Fitting a nanobody to a basic, partly hydrophobic protein surface

The ribonuclease P protein component of Porphyromonas macacae presents a surface where lysines and arginines surround exposed nonpolar side chains. A binder must cover the nonpolar patch while accommodating the positive charges and backbone groups around it.

Target sequence: MEPDKSPNTLTKAERLYLRDEIKDLFSNGKSFITYPLRVVYLLSDTPLQGVRCRIMVAVPKKRFKRAVKRNRIKRLIRESYRKNKHSWIAYLENNNKFAKVAFTMVGENLPDYKTIENAIKKTLYKIETQTLE

Starting nanobody: QVQLQESGGGLVQAGGSLRLSCAASGSSVLILEMGWYRQAPGKEREFVATIFIGGNTEYADSVKGRFTISRDNAKNTVYLQMNSLKPEDTAVYYCAVGTDAEDPDDDLDFYWGQGTQVTVSS

Folding the sequences together gives this model.
Amino acid sequence: MEPDKSPNTLTKAERLYLRDEIKDLFSNGKSFITYPLRVVYLLSDTPLQGVRCRIMVAVPKKRFKRAVKRNRIKRLIRESYRKNKHSWIAYLENNNKFAKVAFTMVGENLPDYKTIENAIKKTLYKIETQTLE
Amino acid sequence: QVQLQESGGGLVQAGGSLRLSCAASGSSVLILEMGWYRQAPGKEREFVATIFIGGNTEYADSVKGRFTISRDNAKNTVYLQMNSLKPEDTAVYYCAVGTDAEDPDDDLDFYWGQGTQVTVSS
């Protein structure tokens, strides 16, 4: 693997930040909970430039008032996704699909990495197994 | 900043109905979803229902067929009509609103209400 394409890197192209894309996700997407995360996702045939999936991460300011804690939770979610995205990306490629996914922290306590990683793994598995519809 | 005010909770006998409402006020952001969660004593907060900006709805399996979520866009208000209530529906019900972030370096903002108590007696 090339160093600049490390599986642990989340590029700007892999981030969901454009308002029209966010509106599309929330207008047409499906949702579920993998505690402590709330997930909204959309699978589509509409190509994303250079990537198969864009993600966004939200940590509520009222629940976690200190920026350091919010940023740690965001890093845990992004790191877990980066380390566990490979089979998910392969799934999208094999089915010629593109995805947008929003992760929202709905848990009340500061999570550890393993808790977030288990939630991310369950999330990706659930999306992959439900696309046979 | 978005502020949320829940109302409509109370005490009701099993089989009865309640209608919760939640009004969102404050900042003029794009509201992407409005919904409800609930928390019974000693349990974690669980998803109940949401309505998305496009009008699609999602429900927890435990309430599907009994609860109906709707919104009034003119009032930025979401409603939860709860029918055929059971004692296991007893919980504090929290309004939840997801919005886009004004700062492009932020992802999504998510707001919780203060909660309204629903008690279903047998």

All structures and changes in binding described here were computed, and none was checked by experiment. Numbering runs sequentially along each chain, without an antibody numbering scheme. Substitutions always refer to the nanobody, and each step was made on, and compared with, the best design so far.

The first step was D100E in CDR3, where the aspartate formed a salt bridge with target R19. The result was a far better predicted binder and was carried forward. Glutamate kept the bridge and also packed against R19, while nanobody L30 gained contact with target K23. The extra methylene probably let the acid meet the arginine more comfortably.

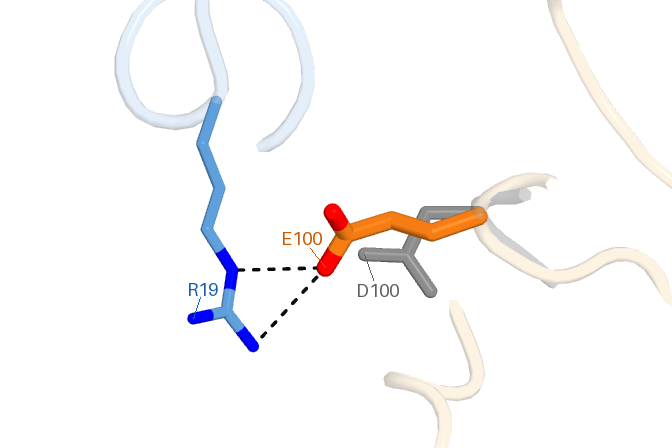
D100E beside target R19, with the old side chain in gray, the new one in orange and target residues in blue. These views use one predicted model apiece and draw its polar contacts as dashes; the text counts only contacts that most of the models share.

Next came E33D in CDR1, whose glutamate lay against target F26 and paired with R38. This design scored below the best so far. Aspartate retained both interactions, so the contacts alone did not explain the decline.

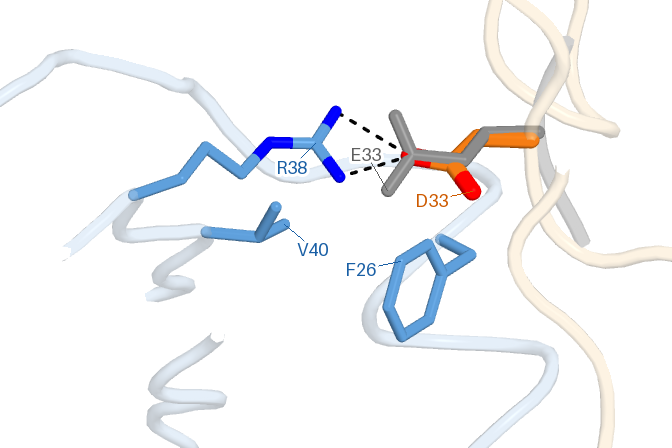
E33D with target F26, R38 and V40.

I53L+F110P altered two hydrophobic contacts: I53 in CDR2 touched target F26 and S27, and F110 in CDR3 covered target P60, T104 and V106. By the model, the pair was much less likely to bind. No reliable bound arrangement emerged. Proline may have removed needed surface or distorted the loop, but the two substitutions could not be judged separately.

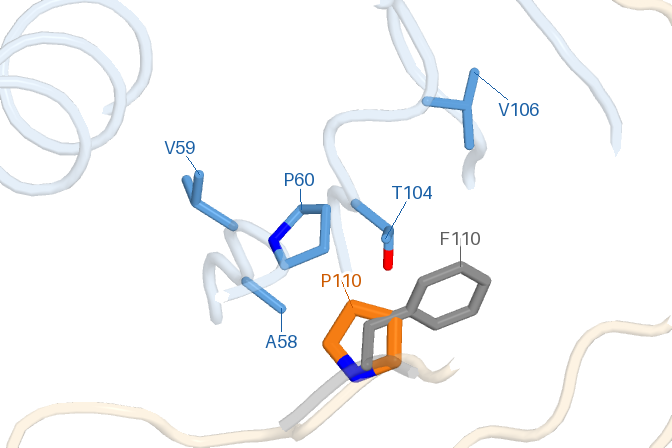
F110P with target A58, V59, P60, T104 and V106.

In G54S+D106Y, the CDR2 glycine had only grazed target F26 and S27, while the CDR3 aspartate had bridged to target K61 and K74. The step was predicted to destabilize the complex greatly. Serine gained a hydrogen bond to the S27 backbone, but tyrosine merely brushed target R15. Lost charge pairing was a plausible cause, though serine could have contributed.

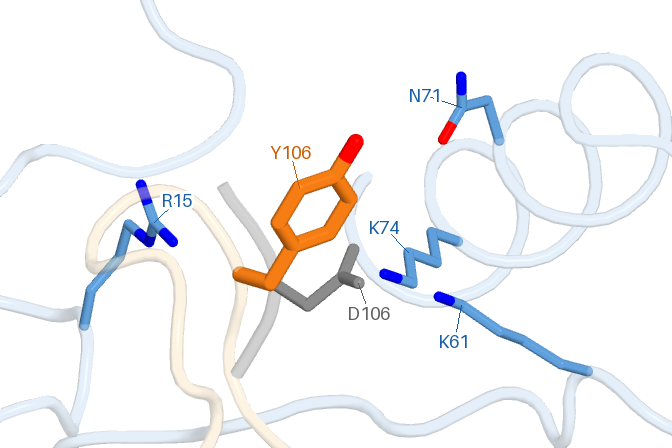
D106Y with target R15, K61, N71 and K74.

F52V shrank a CDR2 residue that rested on target F26 and V40. It scored far below the best design so far. Valine reached only F26, and nanobody N56 lost its hydrogen bond to the target S27 backbone. Despite new contacts elsewhere, the larger ring seemed necessary to span this patch.

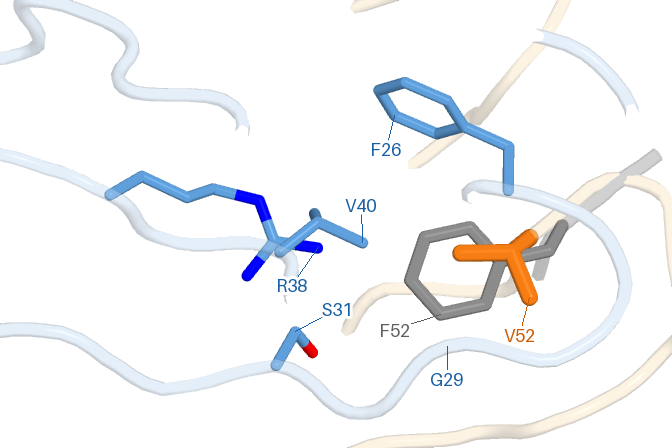
F52V with target F26, G29, S31, R38 and V40.

V29G+N56R combined a CDR1 position lacking any lasting target contact with the CDR2 asparagine bonded to the target S27 backbone. The model made this design more likely to bind, and both substitutions were kept. Arginine bonded to the backbones of S27 and G29, nanobody E58 gained hydrogen bonds to target S31, and L30 met target R19, although D106 lost its bridge to target K61. Arginine's reach may have helped, as may glycine's flexibility.

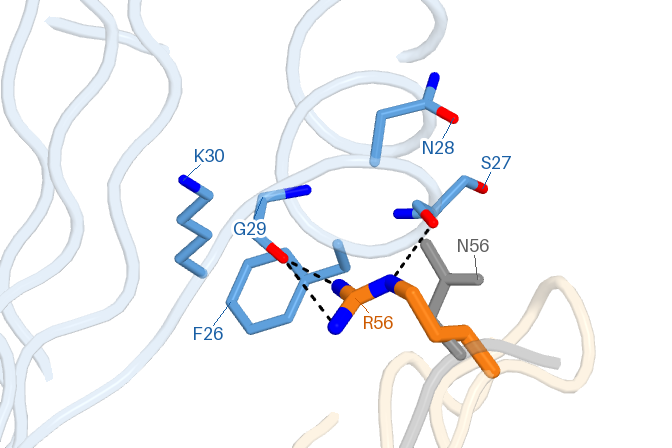
N56R with target F26, S27, N28, G29 and K30.

E58W then replaced the CDR2 glutamate that hydrogen-bonded to target S31, including its backbone. A poorer predicted binder resulted. Tryptophan lay against target K30 and S31 without those bonds, but whether their loss or the ring's bulk mattered was unclear.

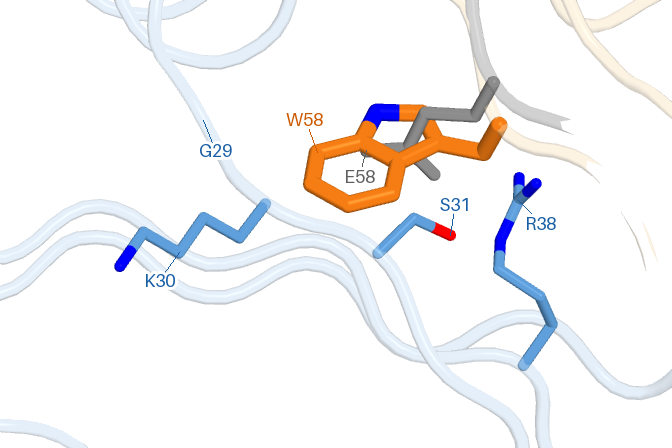
E58W with target G29, K30, S31 and R38.

E33W+D107E changed two acids. E33 paired with target R38, while D107 in CDR3 bridged target R15 and R78, touched M56 and V57, and bonded to the V57 backbone. The design scored far below the best so far. Tryptophan packed on target F26 but gave up the R38 bridge, and glutamate kept both of its bridges but lost V57. Either loss could have been responsible.

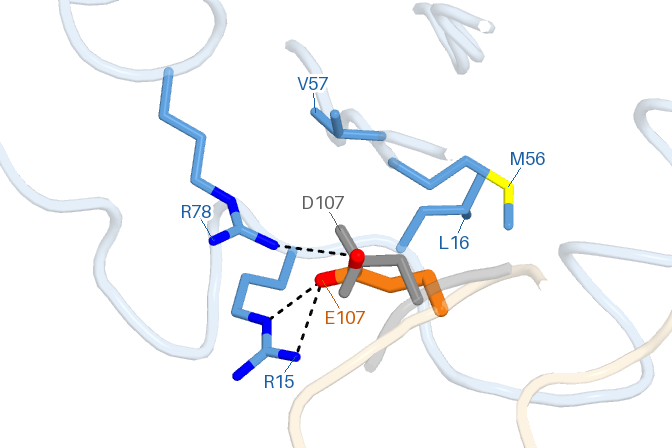
D107E with target R15, L16, M56, V57 and R78.

E58D+Y111D shortened the acid bonded to target S31 and replaced a CDR3 tyrosine that scarcely reached target K61. Predicted binding was essentially unchanged, and the pair was not kept. D58 still bonded to S31, though no longer to its backbone. D111 packed along target P60, K61 and K62 and bonded to the backbones of both lysines. Gains and losses may have cancelled.

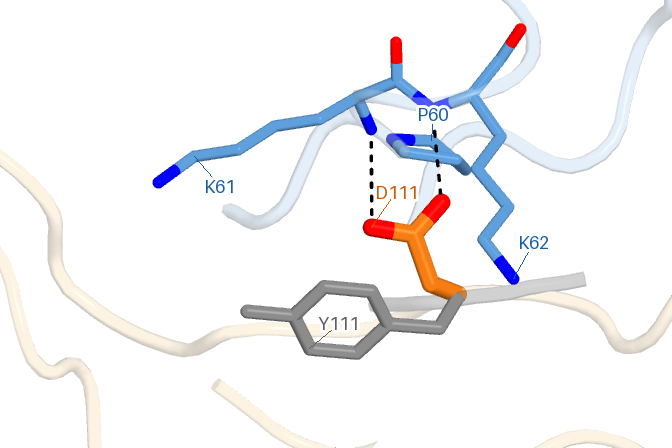
Y111D with target P60, K61 and K62.

E58V returned to the glutamate bonded to target S31. This substitution was predicted to destabilize the complex severely. Valine made only a glancing contact with S31, suggesting that it supplied neither polar bonds nor enough packing to replace them.

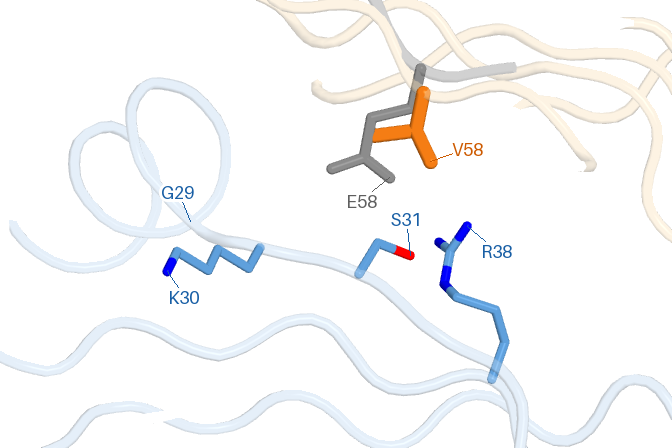
E58V with target G29, K30, S31 and R38.

G54R+G98T added side chains at two glycines, one in CDR2 just touching target S27 and one in CDR3 with no persistent contact. The pair scored above the best design so far and was adopted. R54 packed on S27 despite lying near the like charge of target K23, T98 packed on target F26, and nanobody I53 gained a backbone hydrogen bond to F26. Closer enclosure of this helix probably helped, though neither substitution was tested alone.

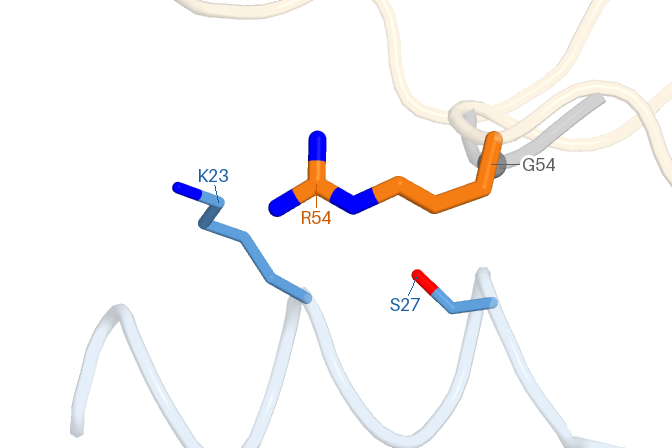
G54R with target K23 and S27.

L32Y+F110W enlarged the CDR1 leucine on target I22 and F26 and the phenylalanine on target P60, T104 and V106. The model found this design less likely to bind. Tyrosine added contact with target K23, and tryptophan kept the packing, but the backbone bond from position 110 to target K61 disappeared, as did contact between framework Y37 and target V106. The larger rings may have crowded the fit.

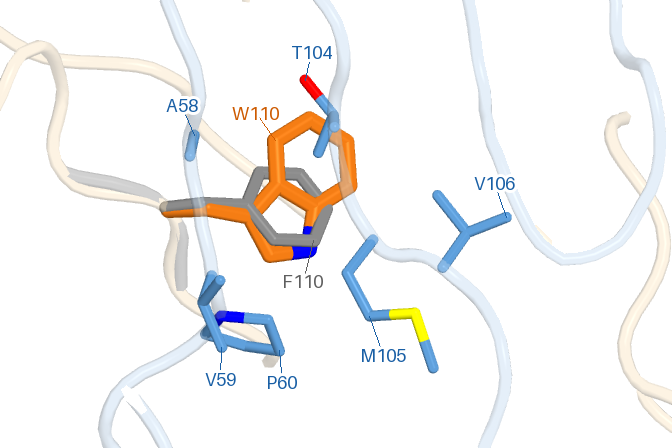
F110W with target A58, V59, P60, T104, M105 and V106.

L32I+R56Y changed the same leucine along with the arginine bonded to the target S27 and G29 backbones. It was a much poorer predicted binder. The model could not place it with confidence, leaving no contacts from which to assign a cause.

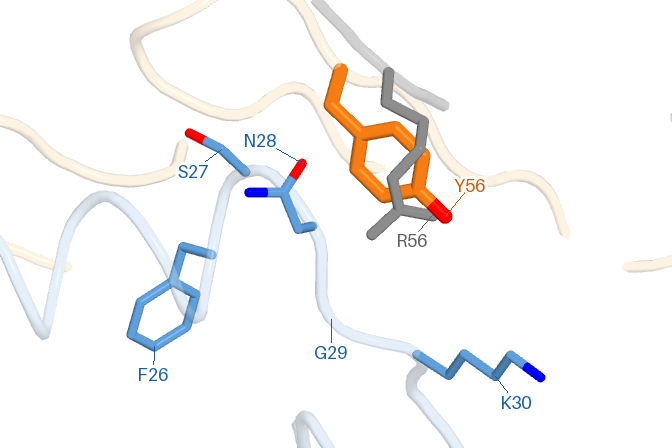
R56Y with target F26, S27, N28, G29 and K30.

T98L+D105E involved the threonine on target F26 and a CDR3 aspartate that only skimmed target R15. It scored about level with the best design so far and was set aside. Both new residues made the same contacts as the old ones, so the added size apparently offered little.

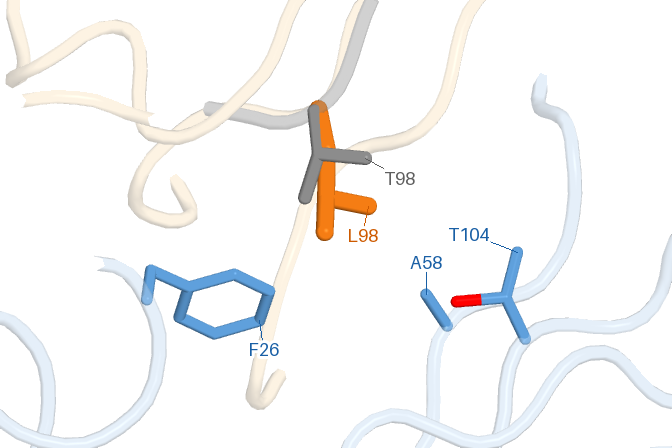
T98L with target F26, A58 and T104.

D107Y replaced the aspartate linking target R15, R78, M56 and the V57 backbone. The design fell far below the best so far. Tyrosine packed on target Y17, I22 and M56, but both salt bridges and the backbone bond vanished, and nanobody L32 and I53 lost contacts too. Together with the earlier glutamate variant, this suggested a site suited to a short acid.

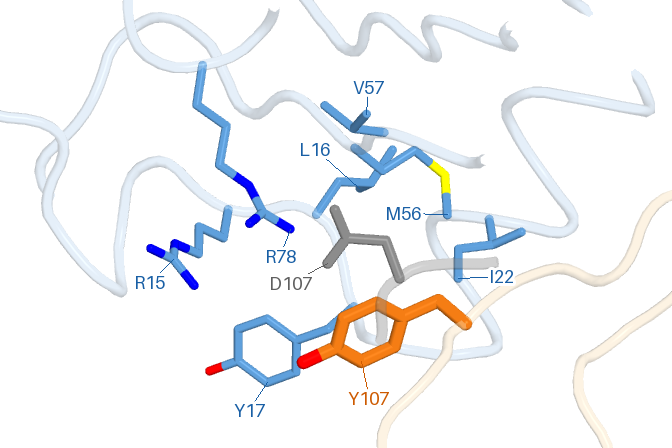
D107Y with target R15, L16, Y17, I22, M56, V57 and R78.

E58I+D105E changed the glutamate bonded to and packed on target S31, plus the aspartate near target R15. The model showed no clear change in binding, and neither was retained. Isoleucine packed on target K30, E105 still hardly reached R15, and the contacts of nanobody F52 and I53 shifted. The S31 bonds thus appeared dispensable in this background, and the contacts did not clearly explain why isoleucine fared so differently from valine.

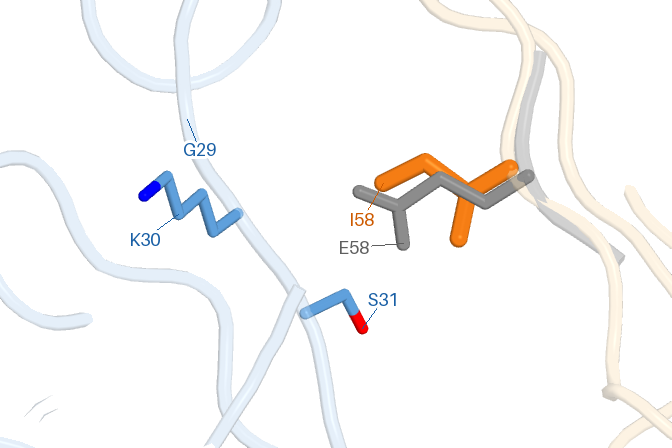
E58I with target G29, K30 and S31.

The best design overall carried V29G+G54R+N56R+G98T+D100E. It was a far better predicted binder than the starting nanobody, with a confidently modelled interface.

Final nanobody: QVQLQESGGGLVQAGGSLRLSCAASGSSGLILEMGWYRQAPGKEREFVATIFIRGRTEYADSVKGRFTISRDNAKNTVYLQMNSLKPEDTAVYYCAVTTEAEDPDDDLDFYWGQGTQVTVSS

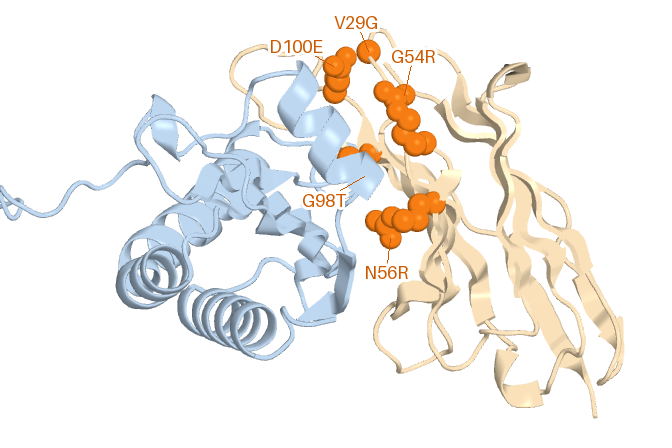
The final complex, with the target in pale blue, the nanobody in pale orange and side chains that differ from the start as orange spheres.

The predictions favored a binder that surrounded target F26 with largely nonpolar contacts from L32, F52, I53, T98 and L108, and covered target P60, T104 and V106 with F110. Around this core they favored acids of particular lengths: glutamate at 100 for target R19, glutamate at 33 for R38, and aspartate at 107 for R15, R78 and the V57 backbone. Nanobody D106 and D109 added bridges to target K74 and K61. Arginines at 54 and 56, each introduced with another substitution, were accommodated near target S27 despite the basic surface.

The predictions argued against shrinking F52, shortening E33, putting tyrosine at 107, or putting valine or tryptophan at 58. Paired substitutions also counselled caution about altering L32, F110 or D106. Overall, the model favored side chains matched to each site in length and charge, and extra bulk or extra contacts alone did not ensure better predicted binding.